The target is a Uma2 family endonuclease from Chromatiaceae.

Target sequence: MSSLTQPQPVRAPRPASPAEIARARLRRQPFPPDATIGIPFYDDEFDMAQTQAHSAMIRDLGQFLDRLADWTGLQVLSDNPVWYWVQEDDQQRILYPDFALADTRFIERVMATDLRLALEVVSTERPEKERKDSVRMRDRNAANGVPEFALLYPDLDDSRALRWFWLDEDDGRYREARLPADRRFRSQAVPGLELEALEPDQWRFGRKARLWYRGQRITSAEEEARRADLEASRADLEASRAGQEASRAEAAEAENARLRALLRQAGLE

Starting minibinder: MEKFKEFLAKISEEQLDDLVEMLDYVVSNMGKSPDEKKKEYIESFAEVNGVEVSDELIEEILELIKKLIKEEEEKS

Predicted complex (target, then binder):
Amino acid sequence: MSSLTQPQPVRAPRPASPAEIARARLRRQPFPPDATIGIPFYDDEFDMAQTQAHSAMIRDLGQFLDRLADWTGLQVLSDNPVWYWVQEDDQQRILYPDFALADTRFIERVMATDLRLALEVVSTERPEKERKDSVRMRDRNAANGVPEFALLYPDLDDSRALRWFWLDEDDGRYREARLPADRRFRSQAVPGLELEALEPDQWRFGRKARLWYRGQRITSAEEEARRADLEASRADLEASRAGQEASRAEAAEAENARLRALLRQAGLE
Amino acid sequence: MEKFKEFLAKISEEQLDDLVEMLDYVVSNMGKSPDEKKKEYIESFAEVNGVEVSDELIEEILELIKKLIKEEEEKS
Repeated sequence: MSSLTQPQPVRAPRPASPAEIARARLRRQPFPPDATIGIPFYDDEFDMAQTQAHSAMIRDLGQFLDRLADWTGLQVLSDNPVWYWVQEDDQQRILYPDFALADTRFIERVMATDLRLALEVVSTERPEKERKDSVRMRDRNAANGVPEFALLYPDLDDSRALRWFWLDEDDGRYREARLPADRRFRSQAVPGLELEALEPDQWRFGRKARLWYRGQRITSAEEEARRADLEASRADLEASRAGQEASRAEAAEAENARLRALLRQAGLE
Repeated sequence: MEKFKEFLAKISEEQLDDLVEMLDYVVSNMGKSPDEKKKEYIESFAEVNGVEVSDELIEEILELIKKLIKEEEEKS
């Protein structure tokens, strides 16, 4: 390192961040003509990834993140093409994170440097696919400066639920967050977003995590509609019971009045 | 459906949330599954929530699930 420079104390430039490096590389390298067609080098056996729990988590996250997008203005990418700088071979490649939240709008091409958060729903059916989700995608998101990354583990037989990572920009590596006492990882990249890792005795029906925004649990529109229908049924039942109780009370008062009248006629009361 | 309505009136808000989650899961993901597999999810819901469900109540919840599945199919 031939440092020709004089001391430069107060304005010492910091090293380029991972996002700045990746963005520079993405700008300098032309996009390969068949990048969208070349995606299948990451091609896997989708049929093996379609357990009921895995499919349910994919559906749930998609619906929950769509609701989050409405509140935050972020773009949700669900198995959409994203342009990554792949550090291993210094190439641009299109990859397909299971989900991502991007700070972009009306963009034909989303770059990984635009992502605030990426999430992978892990398939444990094949060890090599698990490595793609848990290691390769994690490292590639870090190399492109994605601030936060999450792994979700849908299978009920898997003792893991949720792992949360944040990017240490000083060394360009993700650090795994420790599970907080209340089990809610708080996003810094998406203020107000929390991901809760449910305790194993709360795992139900293929759900091991919940999402929260500003203290409100995120649900799907279908869940809200079903809940409303069931609440309406409960309210109707309560109203019917109240009417029956009122009718019984009226009948009992009428009977008492009748009995008191009979007693008065007989001189007994 | 009389057992189900009585059950619905008795459960807590948290148990109602869990019921909705179970219904949503089974309706969305298990439309082609055998009835016995759907019943396993009803029984799991009961165990997690510490509620007793009679065989008759299980059948009523199963009938609700089948109705909801048909409604989903008609929407598409």

All structures and binding effects here come from computation, not measurement.

## Variant 1: L8A/E72W

Problem. Should we expect L8A/E72W to boost binding over the starting design, our first incumbent?

Solution. No, expect a steep decline. In the incumbent's first helix, Leu8 rests against target Leu230 and Arg234, while binder Glu72 forms a salt bridge with target Arg226. The variant cannot be placed reliably on the target. Lost packing or lost charge pairing could be responsible, but the substitutions are not separated.

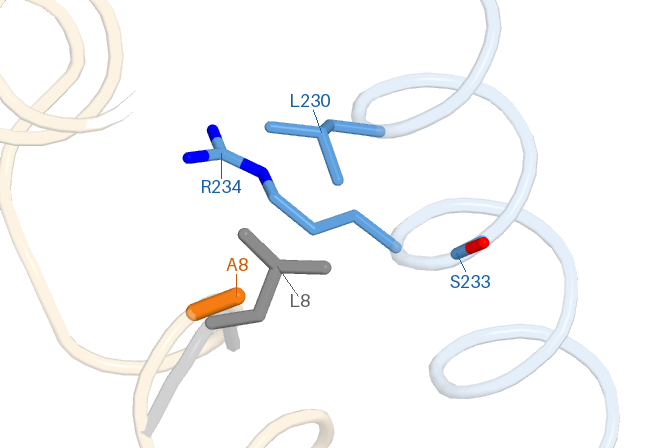
L8A overlaid on the earlier pose near target Leu230, Ser233 and Arg234, with the old side chain gray, the new one orange and target residues blue. Dashes in these pictures mark polar contacts in a single prediction; the discussion ignores those that don't recur across predictions.

## Variant 2: L8H

Problem. Does L8H weaken the interaction with the target?

Solution. Yes, the predicted interaction is far weaker, and no dependable binding arrangement emerges. Flat, polar histidine is probably a poor replacement for leucine against target Leu230 and the hydrocarbon stem of Arg234.

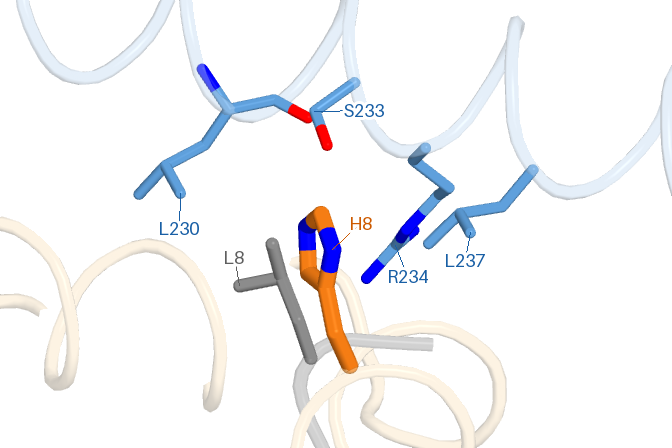
L8H beside target Leu230, Ser233, Arg234 and Leu237.

## Variant 3: L19I

Problem. Describe how the L19I variant binds compared with the incumbent.

Solution. It is predicted to bind far more weakly, with its placement uncertain. Binder Leu19, in the second helix, only grazes target Leu230, so contacts do not explain the loss. Isoleucine branches next to the backbone and may disturb the binder's own packing.

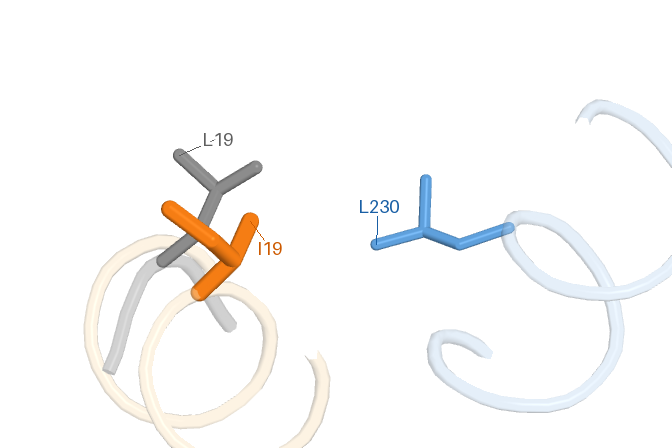
L19I beside target Leu230.

## Variant 4: S28A

Problem. What does S28A do to affinity for the target?

Solution. It raises predicted affinity, and this variant becomes the incumbent. Binder Ser28, late in the second helix, makes a backbone hydrogen bond with target Arg59; alanine packs against that arginine instead.

Nearby, binder Asp24 gains a salt bridge to target Arg59, Tyr25 a hydrogen bond to target Gln52, and Leu23 contact with target Arg226. Binder Asn29 and Glu72 lose their bonds to target Arg59 and Arg226, respectively. A smaller side chain may let the helix settle more favorably.

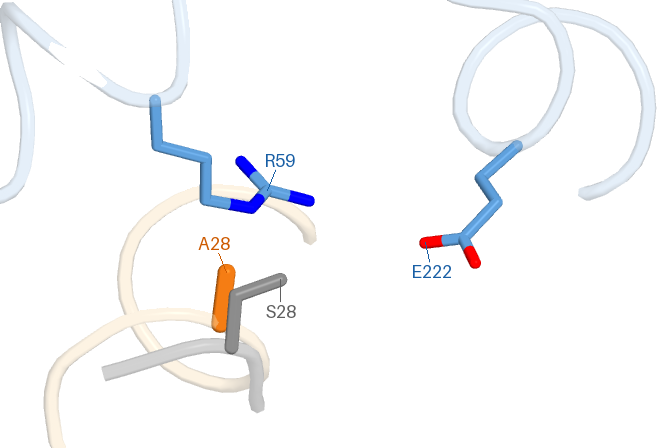
S28A with target Arg59 and Glu222.

## Variant 5: L16D/L23W

Problem. Say whether L16D/L23W hurts or helps binding.

Solution. It badly hurts predicted binding, leaving no trustworthy pose. In the binder's second helix, Leu16 lies against target Arg227, Leu230 and Glu231, and Leu23 against target Arg226. Aspartate brings charge to a packing position and tryptophan adds bulk; either could be the cause.

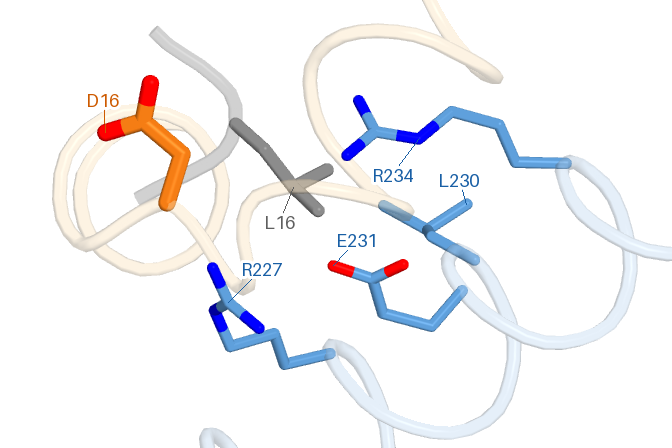
L16D overlaid on the earlier pose, with target Arg227, Leu230, Glu231 and Arg234.

## Variant 6: L16R

Problem. Does L16R make the binder–target association less stable?

Solution. Yes, the modelled association is much less stable, and its geometry is unresolved. Arginine would replace leucine's compact nonpolar surface with a positive charge near target Arg227 and Arg234, plausibly adding repulsion to poorer packing.

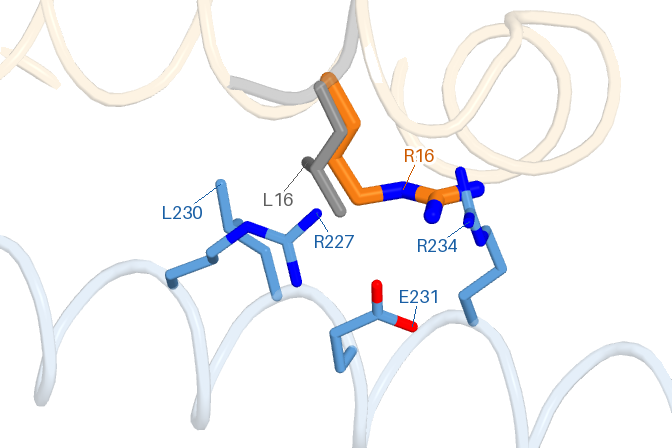
L16R overlaid on the earlier pose, with target Arg227, Leu230, Glu231 and Arg234.

## Variant 7: L16E/S44F

Problem. Should we expect L16E/S44F to boost binding?

Solution. No, expect a large decline. Binder Glu16 forms salt bridges with target Arg227 and Arg234 and still touches Leu230, but binder Glu13 loses its bonds to Arg227. In the binder's third helix, Phe44 meets target Phe205, which serine only brushed. The new glutamate may merely displace an existing partner, though the phenylalanine could share the blame.

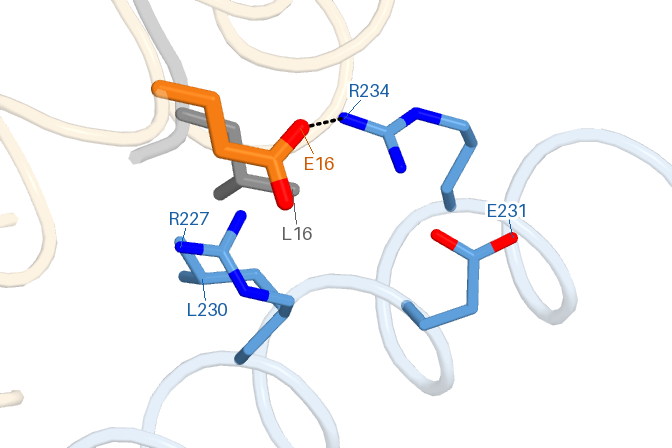
L16E among target Arg227, Leu230, Glu231 and Arg234.

## Variant 8: I11L/V48W

Problem. Does I11L/V48W weaken the interaction?

Solution. No, the predicted interaction tightens, and both substitutions join S28A in the incumbent. Binder loop residue 11 keeps its backbone hydrogen bond to target Arg234. In the third helix, Trp48 retains valine's contact with target Arg204 and also reaches Gln202. Binder Leu19 now packs against target Leu230, while binder Glu21 and Phe45 lose their contacts with target Arg210 and Phe205. A broad ring against arginine is a plausible source of the gain, but neither substitution is tested alone.

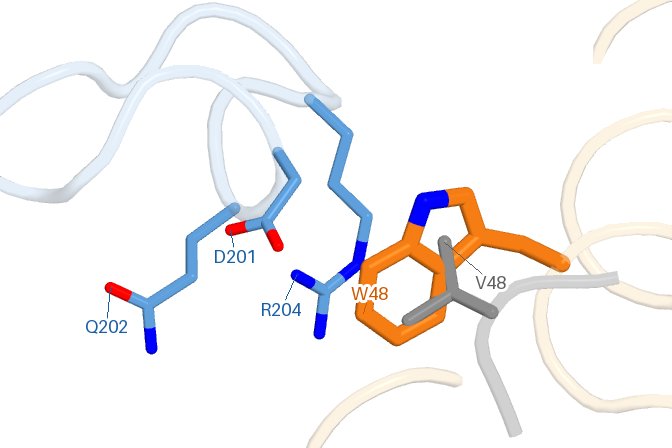
V48W with target Asp201, Gln202 and Arg204.

## Variant 9: L8Y

Problem. Describe how the L8Y variant binds relative to the incumbent.

Solution. Its computed binding is far weaker, with no reliable docking. Tyrosine may be too bulky for leucine's place against target Leu230 and Arg234. Together with the histidine and alanine variants, this suggests a need for a medium-sized aliphatic side chain.

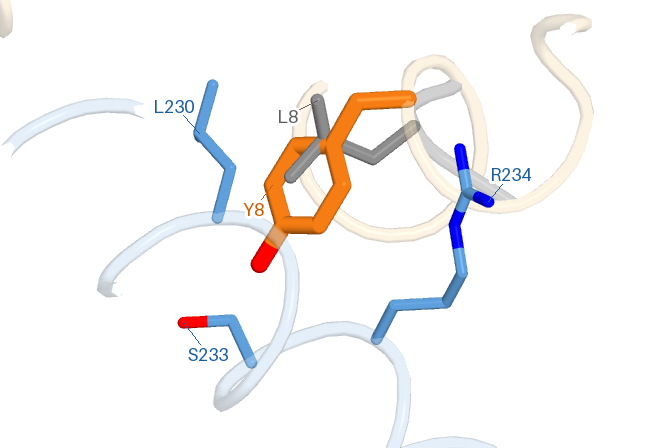
L8Y beside target Leu230, Ser233 and Arg234.

## Variant 10: G31A

Problem. What does G31A do to affinity?

Solution. It leaves predicted affinity about the same, so the incumbent stays. Neither glycine nor alanine at this binder loop position makes lasting contact with the target, and the loop apparently tolerates the added methyl group.

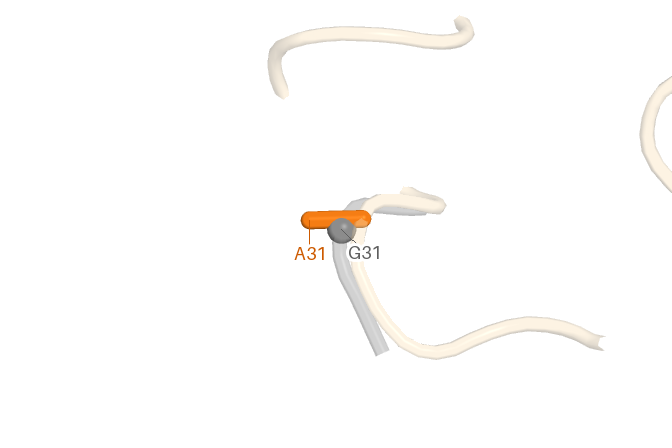
G31A, with no target residue near enough to draw.

## Variant 11: E21K/L23I

Problem. Say whether E21K/L23I hurts or helps binding.

Solution. It severely hurts modelled binding, and no convincing complex forms. Binder Glu21, in the second helix, pairs with target Arg207 and Arg217, so lysine would likely turn attraction into repulsion. Isoleucine at 23 could also upset leucine's packing against target Arg226; the effects cannot be told apart.

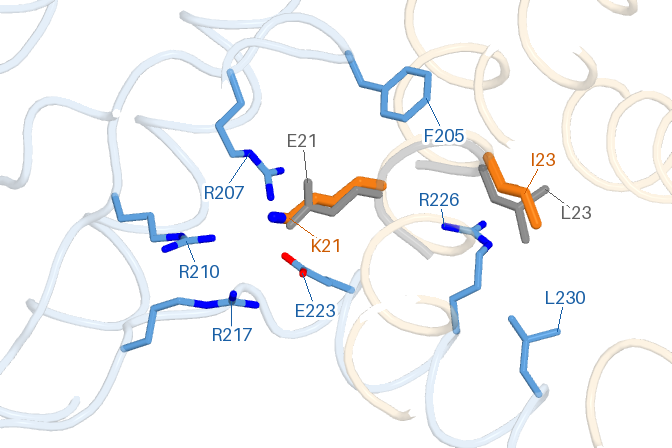
E21K/L23I with target residues including Arg207, Arg210, Arg217 and Arg226.

## Variant 12: W48K

Problem. Does W48K make the association less stable?

Solution. Yes, the predicted association is less stable, so Trp48 stays. Lysine still touches target Arg204, but brings a like charge close to it and loses contact with Gln202. This supports a preference for a broad, uncharged surface here.

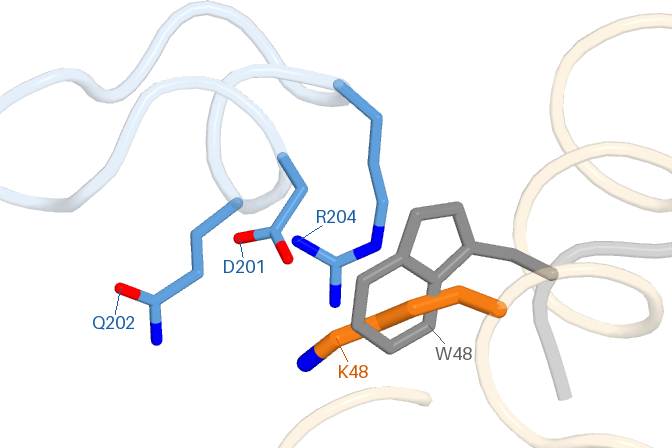
W48K with target Asp201, Gln202 and Arg204.

## Variant 13: L11V

Problem. Should we expect L11V to boost binding?

Solution. No, expect essentially no change; the incumbent keeps Leu11. The backbone hydrogen bond to target Arg234 persists with isoleucine, leucine or valine, which probably explains why this swap matters little.

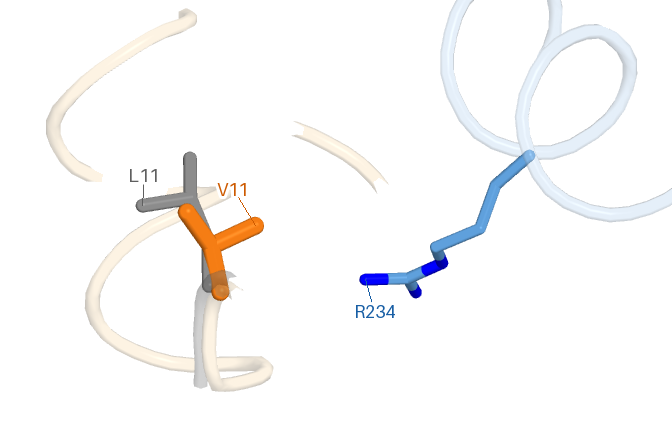
L11V beside target Arg234.

## Variant 14: A9Q

Problem. Does A9Q weaken the interaction?

Solution. No, the computed interaction is essentially unaffected, and Ala9 remains. From the binder's first helix, alanine skims target Arg234, Leu237 and Arg241. Glutamine hydrogen-bonds to the Arg234 backbone and packs against Arg234 and Leu237. The cost of ordering and desolvating it may cancel those gains.

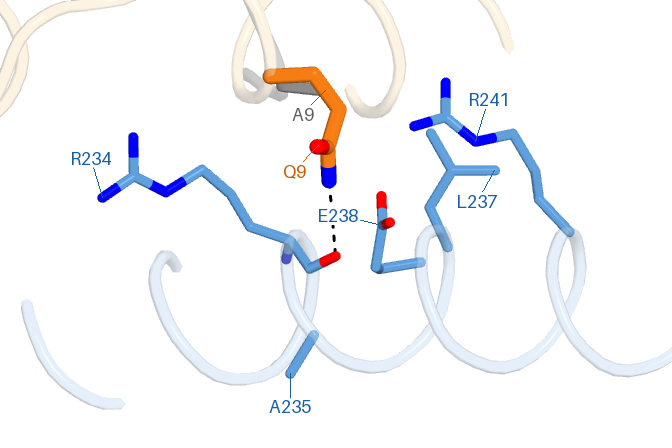
A9Q with target residues including Arg234, Leu237 and Arg241.

## Variant 15: A28G

Problem. Describe how the A28G variant binds compared with the incumbent.

Solution. It is predicted to bind more tightly and becomes the incumbent. Binder Ala28 rests on target Arg59, whereas glycine hardly reaches it, so direct contacts do not explain the gain. The progression from serine to alanine to glycine suggests that leaving room beside Arg59 helps.

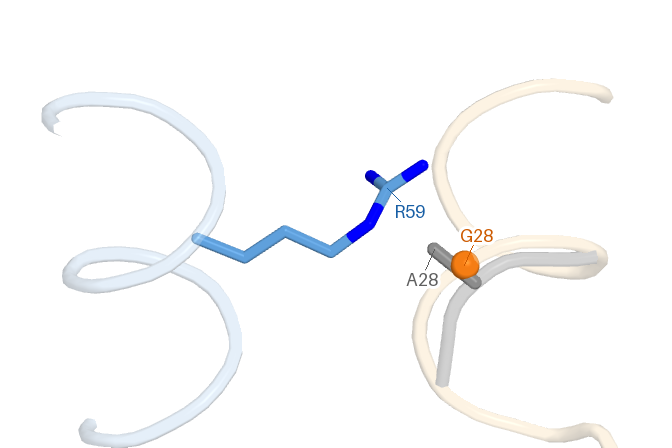
A28G beside target Arg59.

## Variant 16: L16Y/L68M

Problem. What does L16Y/L68M do to affinity?

Solution. It greatly reduces predicted affinity. Binder Tyr16 hydrogen-bonds to the backbone of target Arg227 and Glu231 and packs against Arg227, Leu230 and Arg234. Binder Met68, in the fourth helix, meets target Arg226 more fully than leucine does, and Gly28 gains a backbone hydrogen bond with target Arg59. Yet binder Glu13 loses its bonds to Arg227, as with L16E/S44F. That recurrence points toward position 16 without isolating it.

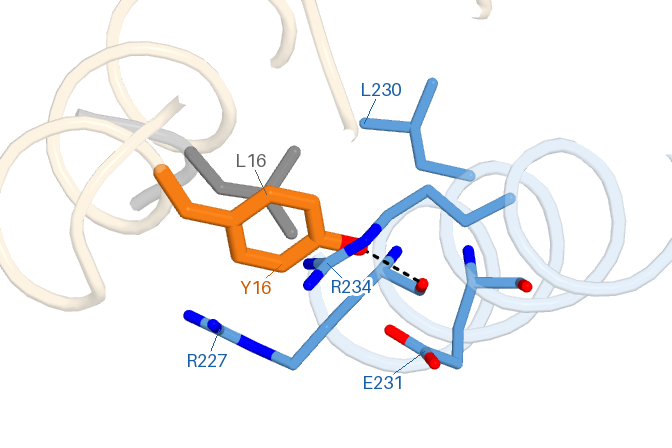
L16Y among target Arg227, Leu230, Glu231 and Arg234.

## Variant 17: M30P/W48I

Problem. Say whether M30P/W48I hurts or helps binding.

Solution. It sharply hurts predicted binding. Proline removes the faint contact between binder loop residue 30 and target Gln52, while Ile48 offers target Arg204 a smaller surface than tryptophan. Binder Tyr41 leaves target Phe205 and takes over from binder Tyr25 in hydrogen-bonding to Gln52. Binder Asn29 and Lys32 gain contacts with target Gln52 and Ser55. A loop reshaped by proline, the missing ring, or both may account for the decline.

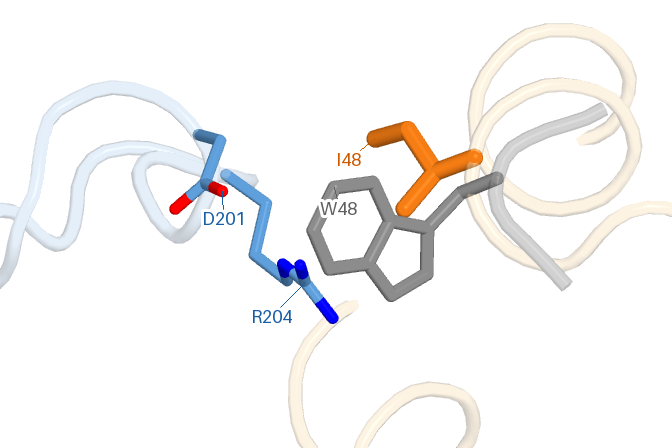
W48I with target Asp201 and Arg204.

## What the target wants

The best design carries I11L/S28G/V48W relative to the start. It is predicted to bind far better, with a confidently modelled interface.

Final sequence: MEKFKEFLAKLSEEQLDDLVEMLDYVVGNMGKSPDEKKKEYIESFAEWNGVEVSDELIEEILELIKKLIKEEEEKS

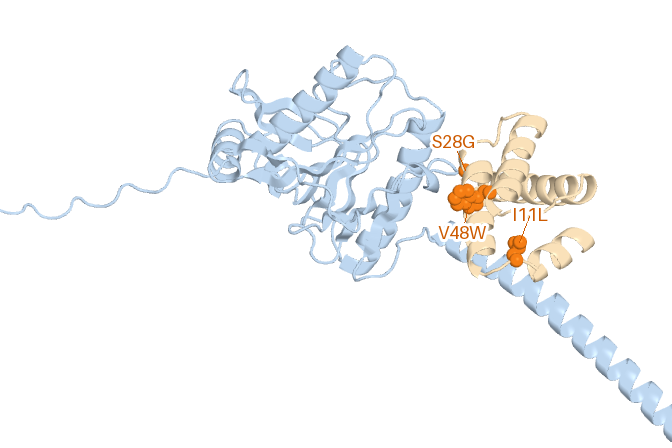
The final complex, with the target pale blue, the binder pale orange and side chains that differ from the start as orange spheres.

The predictions favor a nonpolar patch around target Leu230, made of binder Phe4, Leu8, Leu16 and Leu19, with leucine preferred over every replacement tried. Acidic side chains meet the surrounding arginines: binder Glu13 and Asp17 pair with target Arg227, Glu21 with target Arg207 and Arg217, and Asp24 and Glu72 with target Arg226. Binder Met22, Tyr25 and Tyr41 cover target Phe205. These acidic and Phe205 contacts are modelled but not tested individually.

The predictions also favor a minimal side chain at binder position 28 and a large aromatic at 48, while 9, 11 and 31 tolerate the substitutions tried. They argue against polar or bulky residues at 8 and 16, isoleucine at 19, and positive charge at 48 and probably 21. Extra contacts are no guarantee of better predicted binding, especially when established ones are lost in exchange.